Nanobody design against CsgC

The target was the curli assembly protein CsgC from Hyphomicrobiales: MRHAAALLVGLAAACGAGDAVAQDGGAVATPSIAIVPTEAGVQITASAVGLGVAEIEGSVEIDRTGGSGTVTTRQNRTLKLSAGQSQDIARTALSLAKGDRISIRVVLRQGGRVVGKAEVSSGEP

The starting nanobody, numbered sequentially along its chain: QVQLVESGGGVVQTGDSLMLSCTVSGHTFSTSSFGWFRQTPRKQREFVAAIFSGRDFVIYGNSVKGRFTVSRDNAKNMVYLRMNSLKPEDTAVYFCAVEKRPGYINIFGISKFYWGQGTQVTVSS

Modelled complex:
């Protein structure tokens, strides 16, 4: 079996994340969150991937909570995207002490309307 | 060549628990990060949970946080998804996936994974 074939089965929502829009040009962009564990915590890259030509505002909110206290970061960026193009909204490195938690929220907007959203949180294994 | 095989799906009732397993072969298990995704008849594949190769770091989609737990057994090359307090909206085909880049996971990027064939979970009202 080919892994690429499995991805093609998701054609109408091929980006796999966030809110889906109409495939035939109603689609705007989809959020992407990449997380790389580090020795002291994580590196987080929030991006938008264009589904067509679009200008969007990407917003990223990252919260770290727990015994170390609460830290919130917020970043916004206006992006001009073409189909298949990925551009970063924010790249953040965070330390995580034992018991800390993170929450990541990415929102993509076009003309004030939410066109994509991704929300994830750390938890217990 | 990489193979991922999911098992443990079935028909259960609201409030039940179920544990899914994913057997991984043909890939370096101990240094890889793994994800669980699900797909409903709505066609959009949704991120469920990820477990990273480093320290016990796990990420959940907000719809399942507090109810689902992801874990791994490096000796058996297996990844698990324990699902508690199941709801009808959890009905989906569940896929296990491995990120092609060691120590990395893109929660919302689909081109970077090897995928399993999926296992059906159906939660009755």
């Amino acid at each position: 079996m080919r892994h690429a074939a499995a991805l093609l089965v998701g054609l109408a929502a091929a980006c796999g994340a966030g809110d889906a829009v109409a495939q035939d040009g109603g689609a705007v962009a989809t959020p992407s969150i990449a997380i790389v564990p580090t020795e002291a915590g994580v590196q987080i890259t929030a991006s938008a991937v264009g589904l067509g030509v679009a200008e969007i505002e990407g917003s990223v909110e990252i919260d770290r909570t727990g015994g170390s206290g609460t830290v919130t970061t917020r970043q916004n960026r206006t992006l001009k995207l073409s189909a298949g193009q990925s551009q970063d909204i924010a790249r953040t490195a965070l330390s995580l002490a034992k018991g800390d938690r993170i929450s990541i929220r990415v929102v993509l907007r076009q003309g004030g309307r939410v066109v994509g959203k991704a929300e994830v949180s750390s938890g217990e294994p | 060549q990489v193979q991922l095989v999911e098992s443990g799906g079935g028909v259960v009732q609201t409030g039940d628990s179920l544990m899914l397993s994913c057997t991984v072969s043909g890939h370096t298990f101990s240094t890889s990060s793994f994800g669980w995704f699900r797909q409903t008849p709505r066609k959009q594949r949704e991120f469920v949970a990820a477990i990273f190769s480093g320290r016990d770091f796990v990420i959940y989609g907000n719809s399942v946080k507090g109810r689902f737990t992801v874990s791994r057994d490096n000796a058996k090359n297996m990844v698990y998804l324990r699902m508690n307090s199941l709801k009808p909206e959890d009905t989906a085909v569940y896929f296990c996936a491995v990120e092609k880049r060691p120590g990395y996971i893109n929660i919302f990027g689909i081109s970077k994974f090897y995928w399993g064939q999926g296992t059906q979970v159906t939660v009755s009202s």

All structures and effects described here were predicted by computation, not measured.

1. Effect of I110->L/K112->Y/F113->A on predicted target engagement: improved relative to the starting design. In the binder's CDR3 loop, I110 had rested on target C15, whereas L110 only grazed target G10 and A13. Positions 112 and 113 made no lasting contact before or after. The binder also resettled: its R55 gained a hydrogen bond to the target G41 backbone, its N106 met target A34, and its I107 moved from target I35 to I33, while its I59 and F108 left target I102 and I33, respectively. The benefit may therefore have been indirect, and no single swap could be credited. This variant became the working design.

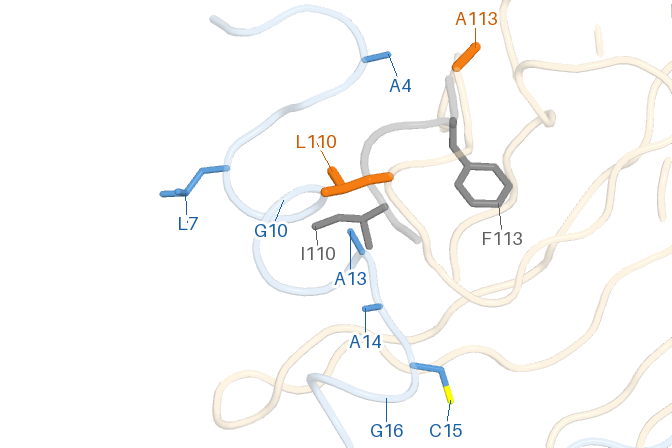
I110->L and F113->A near target G10, A13 and C15, with old side chains gray, new ones orange and target residues blue. The close-ups each come from a single predicted structure, whose polar contacts are dashed; the description keeps to bonds found in a majority of the models.

2. V58->P/F108->N vs. the working design: equivalent in predicted binding. In CDR2, P58 kept valine's backbone hydrogen bond with target G123 but lost its packing along G123 to P125. In CDR3, F108 had covered target A14, S32 and V49, and the smaller, polar N108 reached only S32. The binder shifted, losing some hydrogen bonds but gaining one from its N106 to the target I33 backbone, which perhaps compensated. Neither swap was kept.

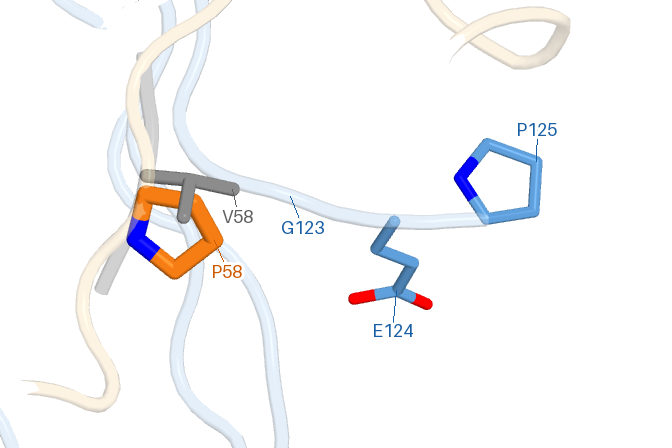
V58->P beside target G123, E124 and P125.

3. The F52->L/G109->S/L110->D variant's predicted binding paralleled that of the working design. Binder F52, in CDR2, had touched target I35 and P37, and leucine retained only P37. Binder positions 109 and 110 still just brushed the target's alanine- and glycine-rich N-terminal stretch. They seemed too exposed for polarity or charge to cost much. The working design stayed as it was.

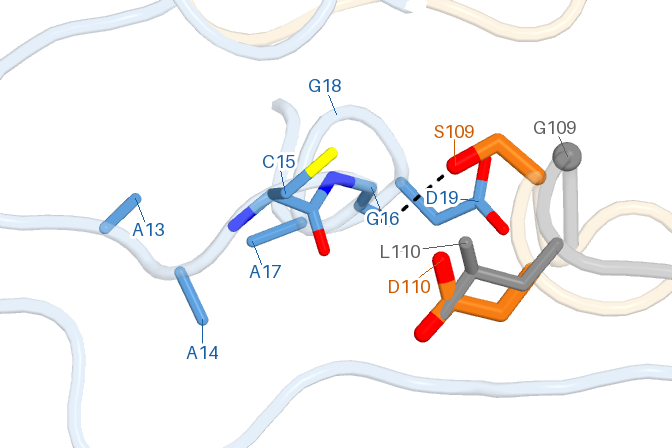
G109->S and L110->D near target A13 through D19.

4. Consider F52->E/D56->Y/G109->V, which left predicted binding about the same. Binder E52 still lay against target P37, plausibly through the nonpolar stem of its side chain. Y56 in CDR2 touched target P125 more lightly than aspartate had, and V109 only skimmed target A14. An aromatic ring at binder position 52 thus appeared dispensable. These swaps were set aside.

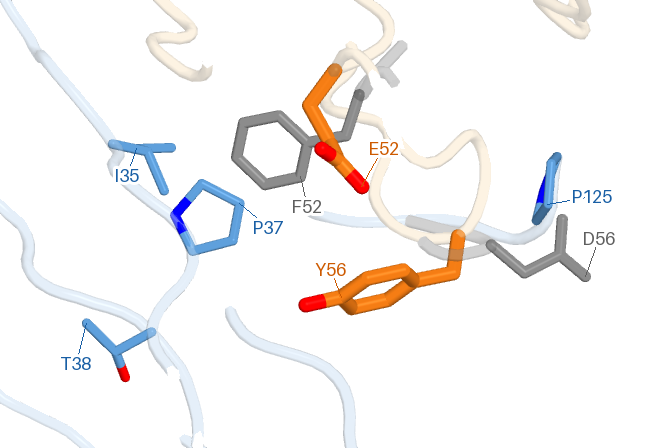
F52->E and D56->Y with target I35, P37 and P125.

5. Swapping in I59->N/N106->M/Y114->M left the nanobody a far weaker predicted binder. No reliable bound arrangement emerged, so only the old contacts could be read. Binder I59, in CDR2, had nestled against target I35, V120 and S122, a largely nonpolar patch ill suited to an amide. Binder N106 had hydrogen-bonded to target S32, which methionine's side chain could hardly reproduce, while Y114 had no lasting contact. Either of the first two swaps could have done the damage, and all were dropped.

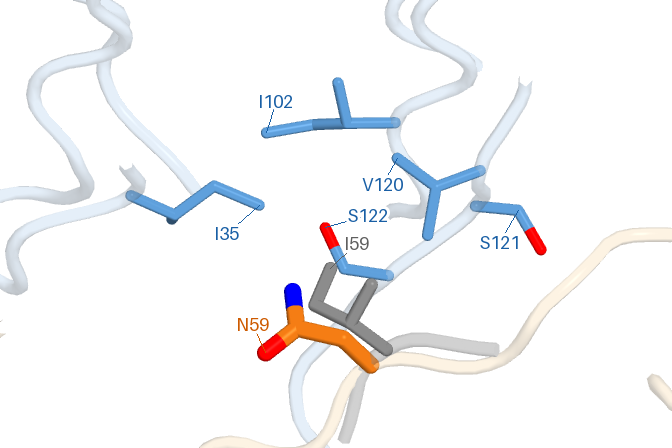
I59->N with target I35, V120 and S122.

6. Effect of F52->I/I105->L/L110->Y on predicted engagement: comparable to the working design. Binder I52 kept target P37 and lost I35. In CDR3, L105 preserved the backbone hydrogen bond with target I35 and added packing against it, while Y110 made no lasting contact. Because that bond used the main chain, a similar aliphatic side chain could presumably support it. Nothing was carried forward.

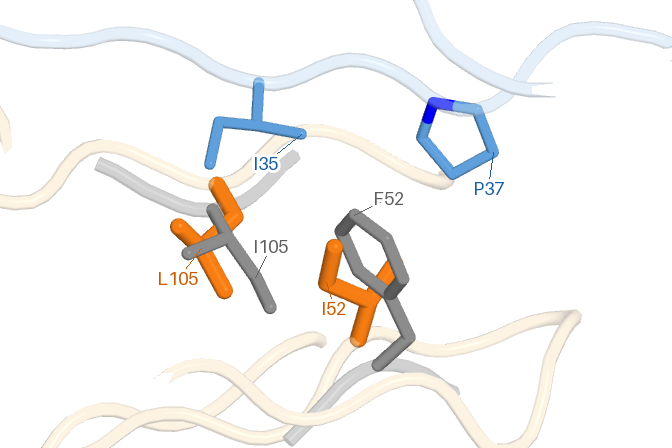
I105->L and F52->I beside target I35 and P37.

7. I105->V/L110->I/A113->T vs. the working design: again equivalent in predicted binding. Binder V105 also held the backbone bond with target I35, I110 grazed target G10, and T113 stayed clear. Elsewhere, binder N62 gained a hydrogen bond to target E119, and binder N106 lost touch with target A34. These conservative swaps seemed to change little that mattered, and were not adopted.

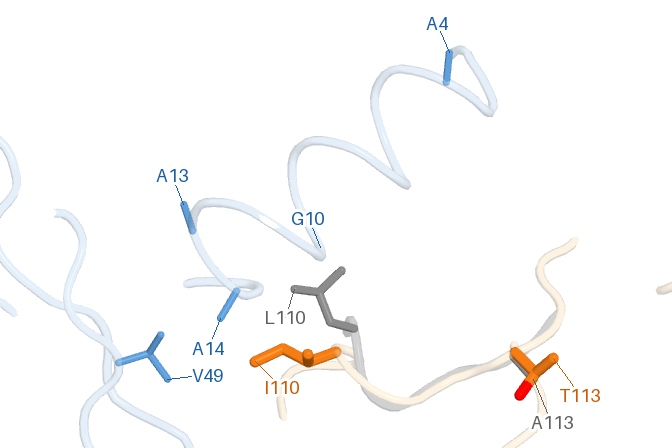
L110->I and A113->T near target G10, A13 and A14.

8. The D56->T/Y104->F variant's predicted binding matched that of the working design. Binder T56 lay against target P125 as aspartate had, and F104 in CDR3 lay against target V36 as tyrosine had. Neither the charge nor the phenolic hydroxyl appeared necessary for these nonpolar contacts. The working design was unchanged.

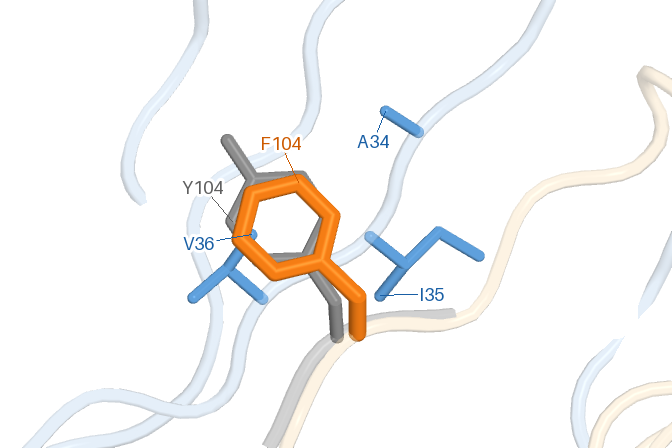
Y104->F beside target A34, I35 and V36.

9. Consider Y104->V/G109->P, which improved predicted binding. Binder V104 kept the contact with target V36 using a much smaller side chain, and P109 gave up glycine's faint contact with target A13 and A14. The contacts did not explain the gain. Valine favors an extended backbone and proline restricts backbone rotation, so either might have steadied CDR3 in its bound shape. Both swaps entered the working design.

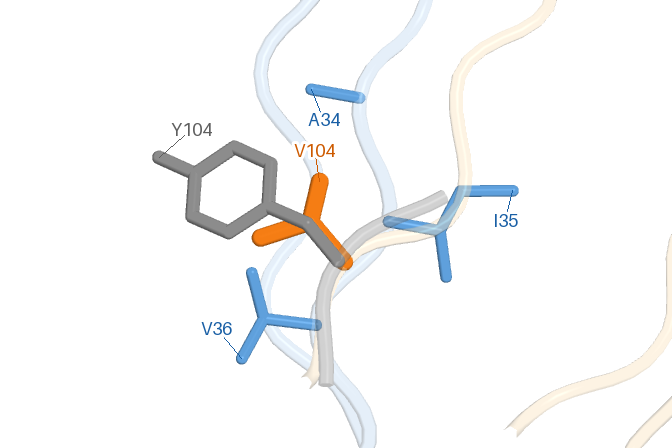
Y104->V beside target A34, I35 and V36.

10. Swapping in V58->A/N106->Y/F108->H made the nanobody a weaker predicted binder. Binder A58 kept its backbone bond with target G123 but lost the surrounding packing. Y106 still touched target A34 but lacked asparagine's hydrogen bond to S32. H108 reached only target S32, where phenylalanine had also covered T30 and V49. Similar losses at 58 and 108 had been tolerated in step 2, making position 106 the likeliest cause. The variant was discarded.

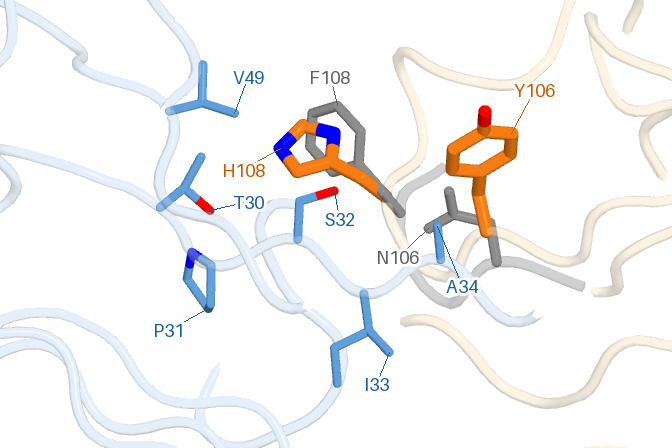
F108->H and N106->Y with target T30, S32, A34 and V49.

11. Effect of F57->L/G103->H on predicted engagement: comparable to the working design. Binder F57, in CDR2, had covered the hydrophobic target residues I35, P37 and V42, whereas leucine only brushed V42 and S122. In CDR3, H103 skimmed target I35 to P37 as glycine had. Framework F47 picked up target A17, but the contacts did not clearly explain why the lost packing cost so little. Neither swap was retained.

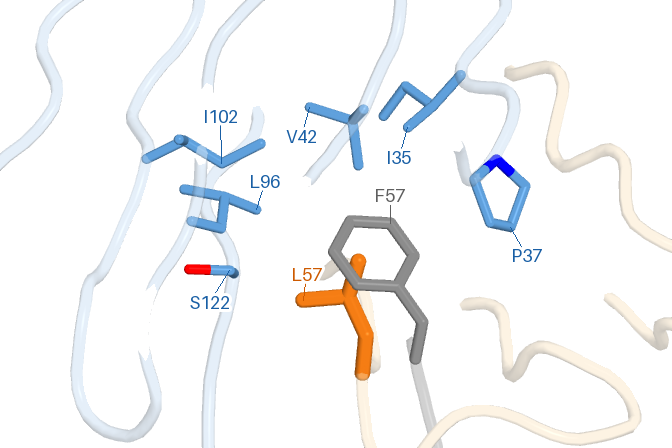
F57->L with target I35, P37, V42 and S122.

12. F52->W/F108->I vs. the working design: equivalent in predicted binding. Binder W52 rested on target P37 just as phenylalanine did. I108 kept target S32 but lost T30 and V49, while binder P109 gained contact with target D19. As in step 2, the ring at 108 appeared replaceable by something smaller. The working design stood.

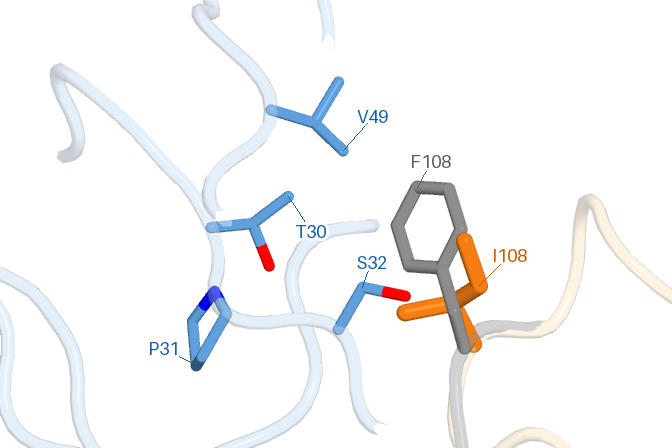
F108->I with target T30, S32 and V49.

13. The I107->F/F108->W variant's predicted binding fell far below that of the working design. Binder I107 had fitted against target S32 and I33 and shared a backbone hydrogen bond with I33. F107 lost that bond and lay instead against target P31, A118 and V120, while W108 kept target T30 and V49 but lost S32. The added bulk probably pulled CDR3 out of its pairing with the target strand. Both swaps were dropped.

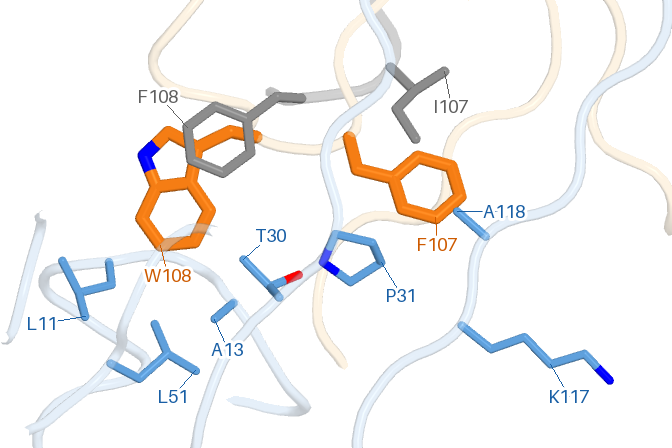
I107->F and F108->W near target T30, P31 and A118, with the old binder overlaid on the new pose.

14. Consider I107->Y/F108->Y/L110->I, which worsened predicted binding. Binder Y107 kept the backbone bond with target I33, but left S32 and reached A118 and V120. Y108 touched the same target residues as phenylalanine, and position 110 remained out of contact. A poorer fit at 107, or a hydroxyl at 108 near nonpolar target V49, could have been responsible. The variant was not kept.

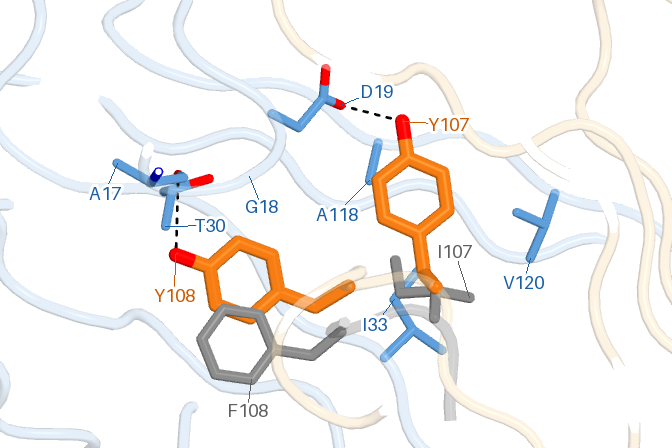
I107->Y and F108->Y with target T30, I33, A118 and V120.

15. Swapping in I107->L/F108->Y also left the nanobody a weaker predicted binder. Binder L107 retained the backbone bond with target I33 but traded S32 for V120, and Y108 again matched phenylalanine's contacts. Leucine differs from isoleucine only in branching, so shape may have mattered at 107. However, F108->Y was shared with step 14 and could have explained both results. Neither swap was adopted.

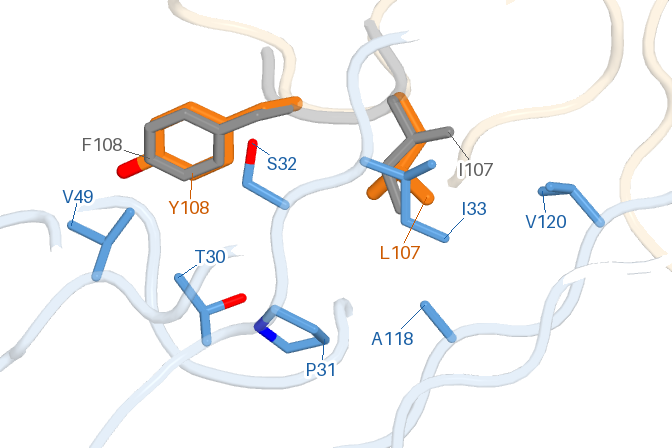
I107->L and F108->Y with target S32, I33, V49 and V120.

16. Effect of F52->W/R55->K/F57->D on predicted engagement: greatly reduced relative to the working design. Binder W52 touched target I35 as well as P37, but K55 lost arginine's hydrogen bond to the target T38 backbone, D57 left the target's I35, P37 and V42, and the binder shifted. W52 had been tolerated in step 12, as had nonpolar L57 in step 11. Suspicion thus fell on a charge facing that hydrophobic patch, or on losing arginine. These swaps were discarded.

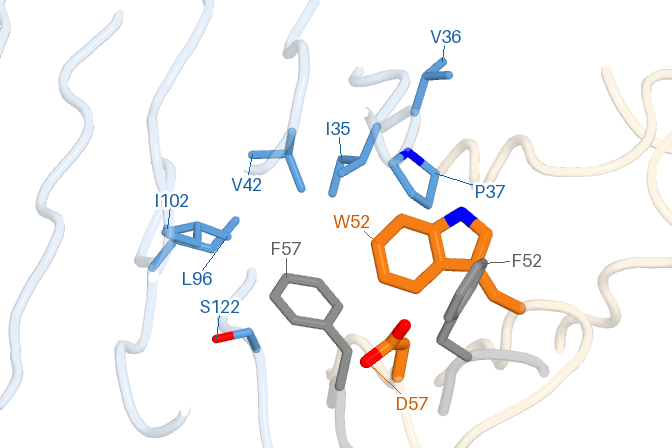
F57->D and F52->W with target I35, P37 and V42.

17. R55->N/I59->Q vs. the working design: far weaker in predicted binding. Binder N55 lost the bond to target T38. Q59 kept target I35 and hydrogen-bonded to the S122 backbone, but lost V120 and S121. The binder moved, and its V58 lost the backbone bond with target G123. As in step 5, an amide seemed a poor substitute for I59, although the swap at 55 could have contributed. Neither was carried forward.

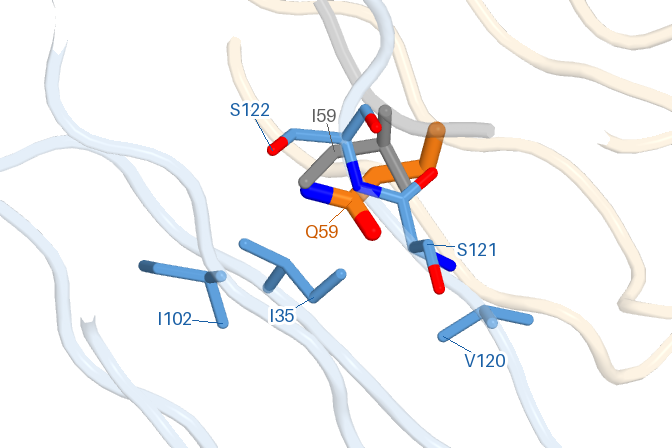
I59->Q with target I35, V120, S121 and S122.

18. The R55->H/I105->Y/N106->I variant's predicted binding fell far short of the working design's. Binder H55 touched target P37 instead of bonding to T38. Y105 lost the backbone bond with target I35, and I106 lost the hydrogen bond to target S32, leaving both only grazing the strand. CDR3 appeared to have peeled away, though no one swap could be blamed. The variant was dropped.

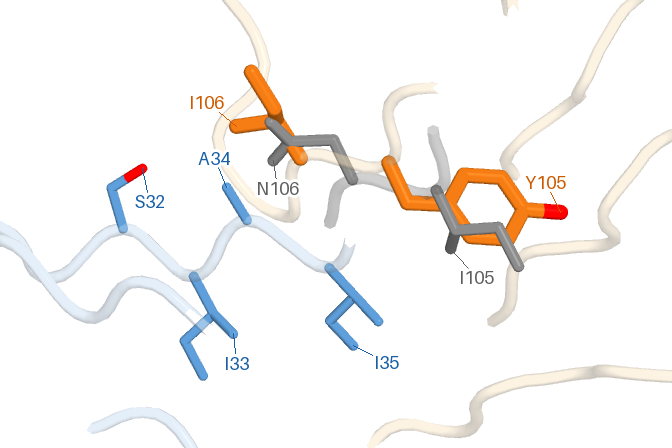
N106->I and I105->Y along target S32 through I35.

The best design overall was the one from step 9, carrying Y104->V/G109->P/I110->L/K112->Y/F113->A, and it was predicted to bind far better than the start.

Final sequence: QVQLVESGGGVVQTGDSLMLSCTVSGHTFSTSSFGWFRQTPRKQREFVAAIFSGRDFVIYGNSVKGRFTVSRDNAKNMVYLRMNSLKPEDTAVYFCAVEKRPGVINIFPLSYAYWGQGTQVTVSS

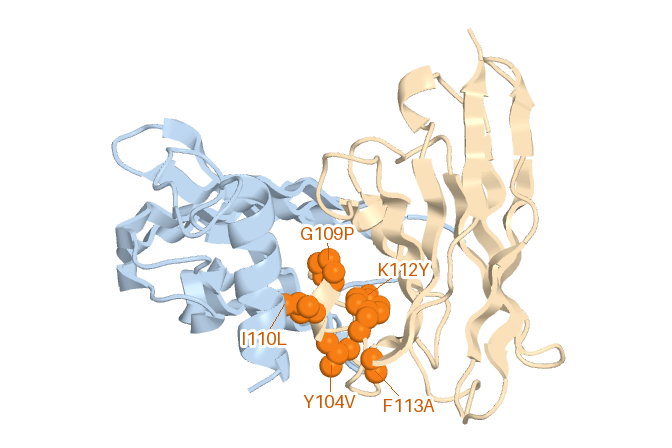
The whole final complex, with the target pale blue, the binder pale orange and side chains differing from the start as orange spheres.

The predictions favored a binder that paired its backbone with two target strands. Binder I105 and I107 bonded to target I35 and I33, while binder V58, Y60 and N62 bonded to target G123, S121 and E119. Around that pairing, they favored isoleucine at binder 59 against target I35 and V120, isoleucine at 107, asparagine at 106 for target S32, and arginine at 55 for the target T38 backbone. An aliphatic residue suited binder 105, a nonpolar one suited 57, and phenylalanine or a smaller residue suited 108. Binder positions 52, 56 and 110 accepted varied chemistry, and the gains came from swaps in CDR3 outside the paired stretch, including V104 together with P109.

The predictions argued against amides at binder 59, an acid at 57, aromatic rings at 105 or 107, tyrosine or tryptophan at 108, and replacing R55 or N106. Each was tested only alongside other swaps, so these cautions remained inferences.